The target was a bacterial polymerase beta nucleotidyltransferase domain-containing protein, with this sequence: MVHVEASGGLMSQLTAEQLEAARQYHRERDAKRRAEREAYRQEWLDQARTAIRQLAPGFPALRRAWLFGSIVQPGRFRRDSDIDIAVECPDLEQESAFWQAMERELRRNVDVRPYVGAIVQAVAWYGEIVYEREDAHSSQQRRKIKP

The starting design was a 94-residue minibinder: NWLEKLANAKSVEELIEALNEAFEEAKNVPGVKTLVQAKKYVNPQYPGYLAYRGAKQLKKISPDKIEEDIEYLKEQGVISEEVAEKIREALKEQ

A model of the two together, with the target as the first chain:
Amino acid sequence: MVHVEASGGLMSQLTAEQLEAARQYHRERDAKRRAEREAYRQEWLDQARTAIRQLAPGFPALRRAWLFGSIVQPGRFRRDSDIDIAVECPDLEQESAFWQAMERELRRNVDVRPYVGAIVQAVAWYGEIVYEREDAHSSQQRRKIKP
Amino acid sequence: NWLEKLANAKSVEELIEALNEAFEEAKNVPGVKTLVQAKKYVNPQYPGYLAYRGAKQLKKISPDKIEEDIEYLKEQGVISEEVAEKIREALKEQ
């Protein structure tokens, strides 16, 4: 009776083929999930780009707009993610009006942040410029004078 | 700076702290020396921004007590009645 071994250990001794099949299954499942998240991100990235380009011209003080955060990072954007937009806009009233217009257009949460402090660094790391206003002053800058 | 603190606020107390920093910064404006003067200066400068950001933060912090929190912010003197009404308007649009 003491020599009767419990059969409970049999489940812990999978063959090399069984272990490799499990690894393959998990690799394929994980790859599919990553591809679905990336397709979702790309779709919303295109929509966000389009919306910024359509709406930003209506706000004269809005000079530049960037997308940053999870929407510009492969594999990071989810259904509950905010769309992060950095703006160079000296007029905070136009900034908030632009923010409201973006949320109405995209029908999801947007976080519009002023391009100052830590936001400058975040944009430098993973930002994408989407809109830059042609400023009459910038287009009037003098050509360099050659001797 | 106070814009970052306002956007990151996780409580009504943190909203007040951010606005108090805005008031301290306003003392750099010529003619603004006291906290009372700073409070009267800041609210009319950015009423739409304060309203929309305020609505967003209050909805995150206390979605069940938004009106109580608006009144509390008024009692603390950090938002004007005009900004409070604009917060209410922004909440209706969401």

The site spanned a helical face of the target (Leu92, Glu93, Ser96, Trp99, Gln100, Glu103), a strand (Asp111 to Pro114) and the stretch leading to Ala118. The binder met it mainly with its first and fourth helices. All structures and outcomes here were computed, and none was confirmed by experiment.

## Variant 1: Leu3→Phe, Tyr49→Phe

Relative to the starting design, the first lead, Leu3→Phe with Tyr49→Phe was predicted to strongly disfavor complex formation. Both binder residues had packed against target Leu92. Tyr49 also touched Ser96 and hydrogen-bonded to Glu93 through its backbone, which phenylalanine could still do in principle. No reliable pose emerged, and the two effects could not be separated.

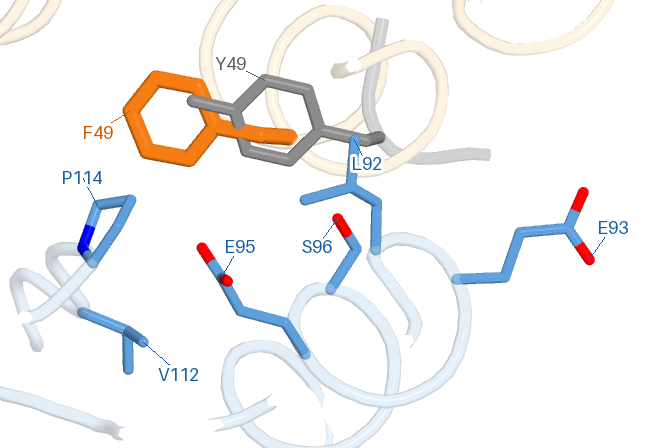
Tyr49→Phe near target Leu92, Glu93 and Ser96, with the old side chain gray, the new one orange and target residues blue. Throughout, dashed lines are the polar contacts of just the one model drawn; the text goes by what most predictions agree on, which may be fewer bonds.

## Variant 2: Lys39→Leu, Gly48→Thr

The Lys39→Leu, Gly48→Thr variant was set against the current lead, and its predicted binding was far inferior. Lys39 had no steady target contact, but the backbone of Gly48 had hydrogen-bonded to target Glu93. A branched threonine might crowd that close approach, though the model gave no dependable complex to inspect.

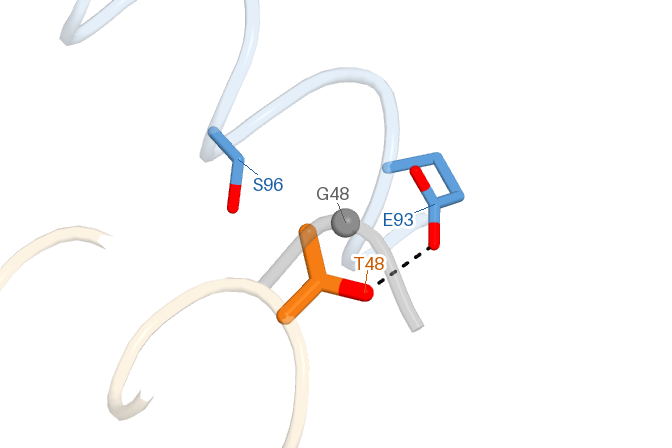
Gly48→Thr beside target Glu93 and Ser96.

## Variant 3: Asn1→Ser, Asp69→Tyr

By the model's reckoning, Asn1→Ser with Asp69→Tyr made a much weaker binder than the current lead. Asn1 had only grazed target Val116, and Asp69, in the fifth helix, had no lasting contact. Neither explained why the pose became uncertain.

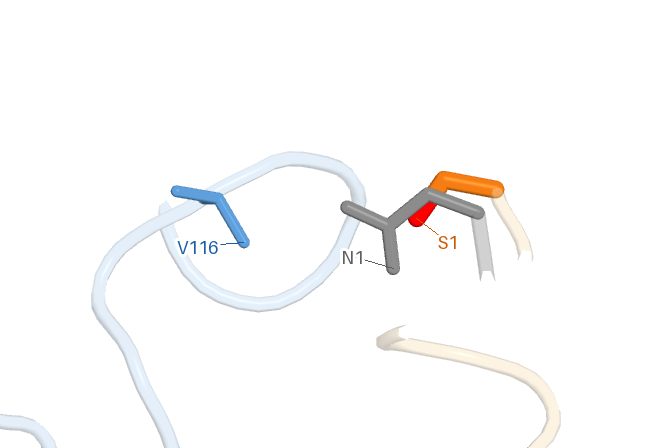
Asn1→Ser near target Val116, overlaid on the earlier pose.

## Variant 4: Arg53→Asp, Glu93→Thr

With the binder changes Arg53→Asp and Glu93→Thr, predicted recognition was far poorer than in the current lead. Arg53 had lain against target Trp99, formed a salt bridge with Asp111 and hydrogen-bonded to the Val112 backbone, despite the like charge of nearby Arg113. A short, negative aspartate would lose that reach and repel Asp111, plausibly explaining the unresolved pose. The binder's own Glu93, changed alongside, had merely brushed target Arg104.

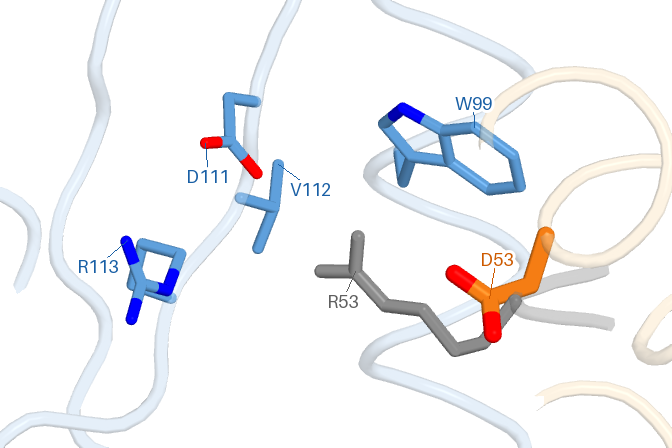
Arg53→Asp with target Trp99, Asp111, Val112 and Arg113.

## Variant 5: Ala7→Arg

With Ala7→Arg in place, the target was predicted to be engaged far worse than by the current lead. Ala7, in the first helix, had packed against target Arg113. Arginine probably brought too much bulk and a repelling charge, and no convincing pose remained.

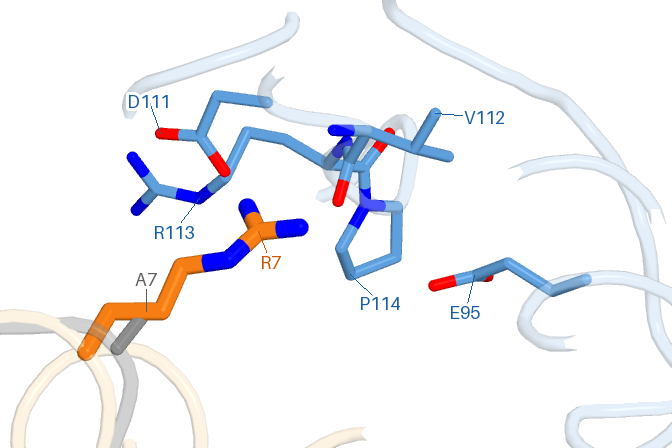
Ala7→Arg near target Asp111, Arg113 and Pro114, overlaid on the earlier pose.

## Variant 6: Leu3→Phe

Relative to the current lead, Leu3→Phe alone strongly disfavored the modelled complex. The rigid ring apparently could not fit where leucine had rested on target Leu92. This change sufficed to unsettle the pose, so variant 1 said little about Tyr49.

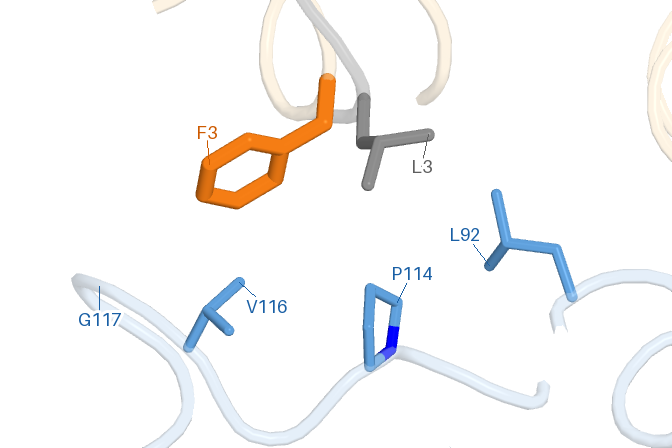
Leu3→Phe near target Leu92, Pro114 and Val116, overlaid on the earlier pose.

## Variant 7: Glu4→Ser, Ala7→Val

Set against the current lead, the Glu4→Ser, Ala7→Val variant showed far inferior computed binding. Serine may have been too short to keep Glu4's hydrogen bond to the backbone of target Ala118, and valine too broad beside Arg113. Either could have caused the loss of a defined pose.

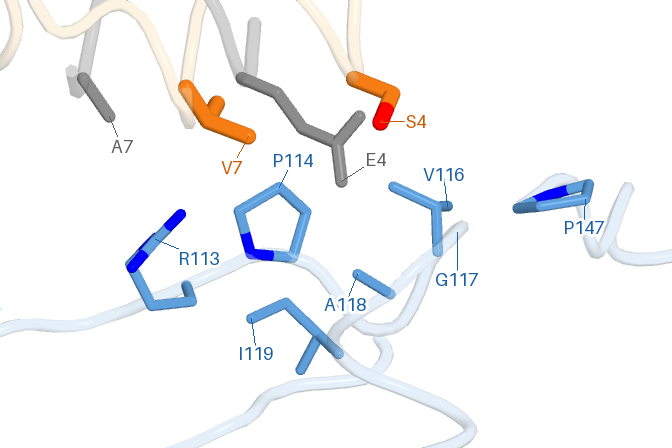
Glu4→Ser and Ala7→Val near target Arg113, Gly117 and Ala118.

## Variant 8: Pro47→Ile

By the model's reckoning, Pro47→Ile gave a much weaker binder than the current lead. Pro47 had packed on target Glu93 at the start of the fourth helix. Its ring may have fixed the backbone for the neighboring hydrogen bonds; with isoleucine, the binder could not be placed reliably.

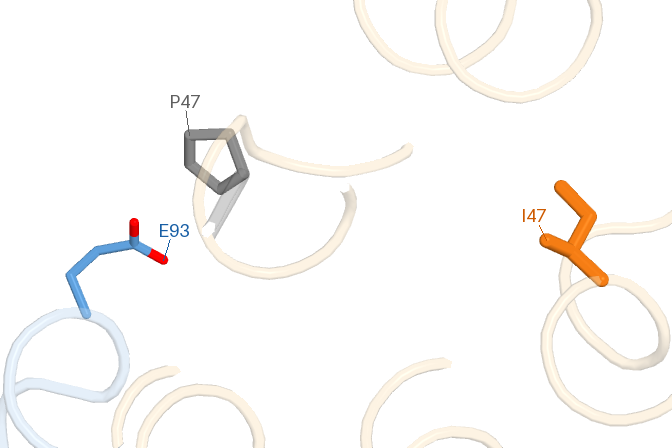
Pro47→Ile beside target Glu93, overlaid on the earlier pose.

## Variant 9: Trp2→Phe

In the Trp2→Phe variant, predicted recognition was far poorer than in the current lead. Trp2 had made no steady target contact, so the interface did not explain the uncertain pose. The larger ring may have helped seat the first helix.

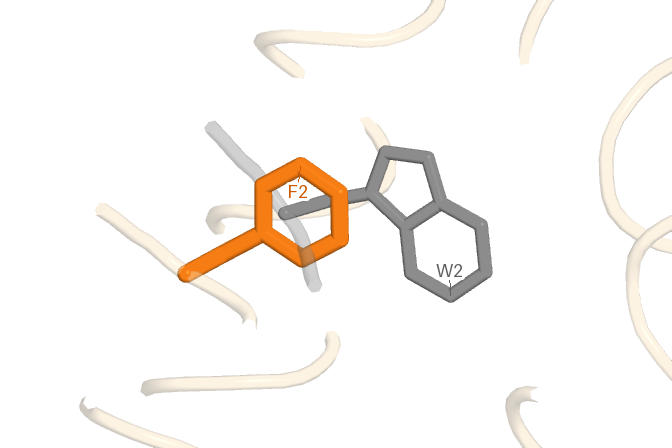
Trp2→Phe, with no target residue close enough to draw.

## Variant 10: Glu4→Lys, Arg53→Leu

With Glu4→Lys and Arg53→Leu in place, modelled engagement was far worse than with the current lead, and no trustworthy pose appeared. Lysine could not accept a hydrogen bond from the target's Ala118 backbone. Leucine might still cover Trp99, but offered nothing polar to Asp111 or Val112. Either loss could have mattered.

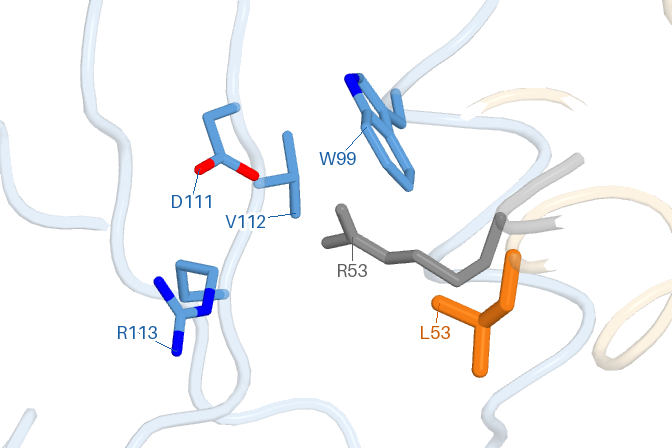
Arg53→Leu near target Trp99, Asp111 and Val112, overlaid on the earlier pose.

## Variant 11: Asn20→Glu, Lys39→Leu

Relative to the current lead, Asn20→Glu with Lys39→Leu was predicted to strongly disfavor complex formation. These positions, in the second and third helices, had no steady contacts to explain the unsettled pose. Lys39→Leu had also appeared in variant 2, further weakening any case against Gly48→Thr there.

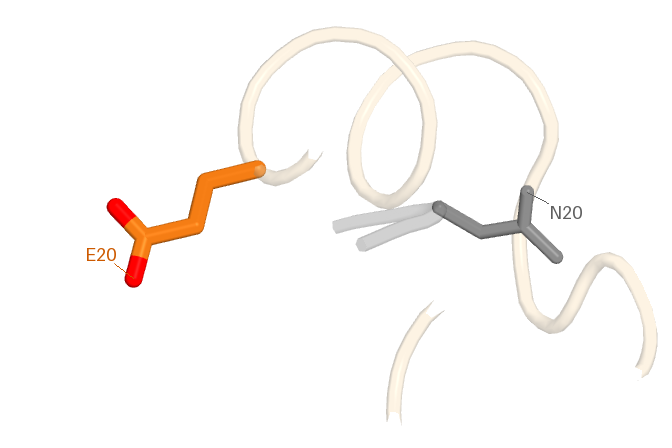
Asn20→Glu, overlaid on the earlier pose, with no target residue nearby.

## Variant 12: Ser11→Thr, Leu35→Glu

The Ser11→Thr, Leu35→Glu variant was set against the current lead, and its predicted binding was far superior. Neither position, one in a loop and one in the third helix, steadily touched the target before or after. The gain was perhaps indirect, through the binder's fold or surface charge. Both changes were carried forward.

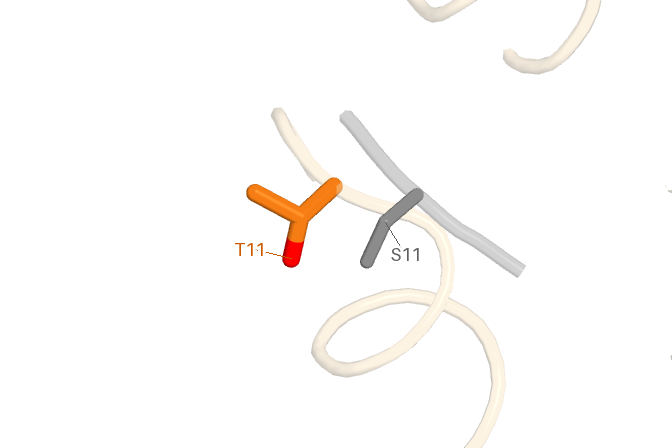
Ser11→Thr, with no target residue close enough to draw.

## Variant 13: Asn1→Met, Pro47→Leu

By the model's reckoning, Asn1→Met with Pro47→Leu made a much weaker binder than the current lead, with no clear pose. Asn1 had only skimmed target Val116, whereas Pro47 had packed on Glu93. The result fitted a need for proline, as in variant 8, though Met1 could have contributed.

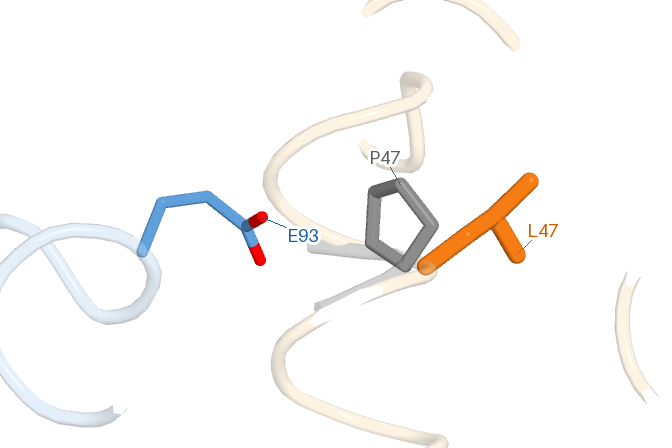
Pro47→Leu beside target Glu93, overlaid on the earlier pose.

## Variant 14: Glu4→Tyr, Tyr49→His

In the Glu4→Tyr, Tyr49→His variant, computed recognition was far poorer than in the current lead, and the docking was uncertain. Glu4 had packed on target Gly117 and bonded to the Ala118 backbone, a spot that might not admit a ring. The smaller, more polar histidine might also have covered Leu92 and Ser96 less well.

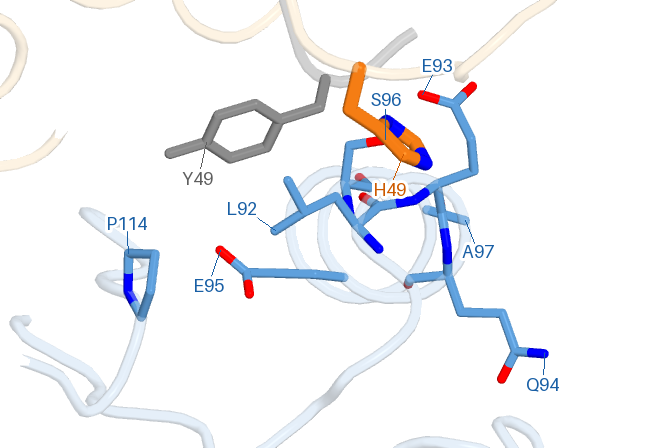
Tyr49→His near target Leu92, Glu93 and Ser96, overlaid on the earlier pose.

## Variant 15: Ala7→Val, Tyr52→Phe

With Ala7→Val and Tyr52→Phe in place, the target was predicted to be engaged far worse than by the current lead. Tyr52 had lain against target Trp99, Gln100 and Glu103, hydrogen-bonding to the last. Phenylalanine lacked the hydroxyl for that bond, but crowding of Arg113 by valine could equally explain the lost pose.

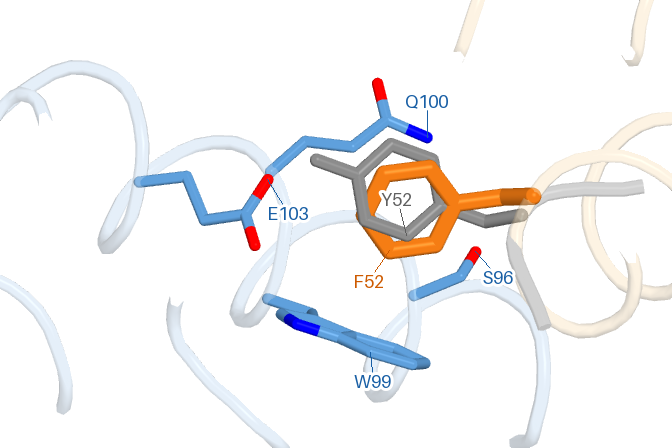
Tyr52→Phe with target Trp99, Gln100 and Glu103.

## Variant 16: Glu75→Ser

Relative to the current lead, Glu75→Ser was predicted to favor complex formation. Neither side chain at this fifth-helix position made steady target contact. Removing a negative charge might suit an acidic site, although variant 12 had added one elsewhere, so the cause stayed open. The change was kept.

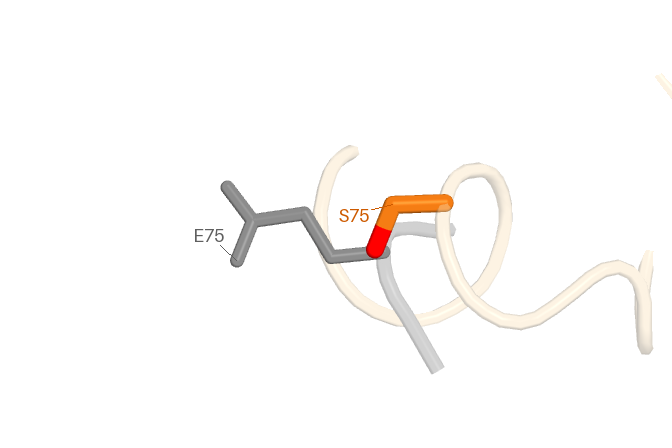
Glu75→Ser, with no target residue close enough to draw.

## Variant 17: Asn8→Ser, Ala90→Val

Set against the current lead, the Asn8→Ser, Ala90→Val variant was about equal in predicted binding. Asn8 had hydrogen-bonded to target Arg113, which the shorter serine only brushed, while position 90 in the sixth helix stayed out of contact. The bond seemed dispensable, unless valine offset its loss. Neither change was adopted.

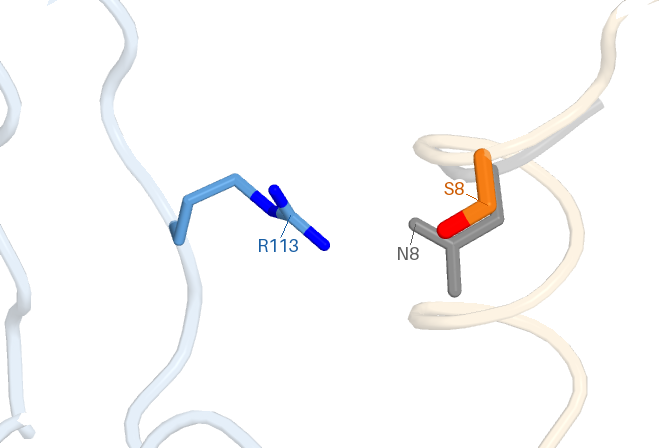
Asn8→Ser beside target Arg113.

## Variant 18: Ile61→Tyr, Ala90→Val

By the model's reckoning, Ile61→Tyr with Ala90→Val made a stronger binder than the current lead. Neither position 61, in the fourth helix, nor position 90 had steady target contact before or after. Altered packing within the binder was possible, but neither change was tested alone. Both were kept.

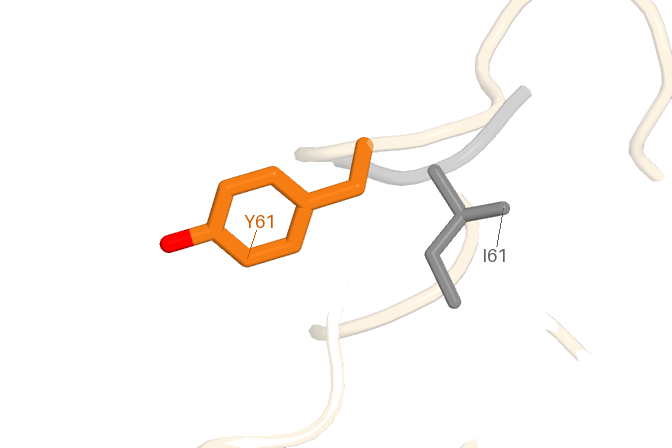
Ile61→Tyr, with no target residue close enough to draw.

## The final design

Variant 18 was the best overall, with a confidently modelled interface and far better predicted binding than the start. It carried Ser11→Thr, Leu35→Glu, Ile61→Tyr, Glu75→Ser and Ala90→Val: NWLEKLANAKTVEELIEALNEAFEEAKNVPGVKTEVQAKKYVNPQYPGYLAYRGAKQLKKYSPDKIEEDIEYLKSQGVISEEVAEKIREVLKEQ

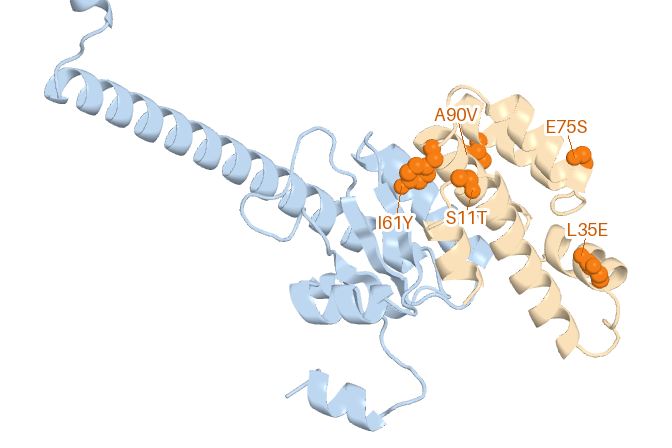
The final complex, with the target pale blue, the binder pale orange and side chains differing from the start as orange spheres.

## What the target wanted

The predictions favored keeping the original contact residues. Target Leu92 was covered by the hydrophobic side chains of binder Leu3, Tyr46, Tyr49 and, in the final model, Trp2. Pro47, Gly48 and Tyr49 held the fourth helix against target Glu93 through packing and backbone hydrogen bonds. Tyr52, Arg53 and Lys56 lay on target Trp99, with polar tips reaching Glu103 or Asp111, and Lys60 paired with target Asp82. On the first helix, small Ala7 fitted against target Arg113, and Glu4 bonded to the Ala118 backbone.

Single changes argued most clearly against phenylalanine at 2 or 3, arginine at 7 and isoleucine at 47. Support for Glu4, Gly48, Tyr49, Tyr52 and a long cation at 53 came only from paired changes and modelled contacts. Every predicted gain came from positions without steady target contact, although some changes at such positions were strongly disfavored too.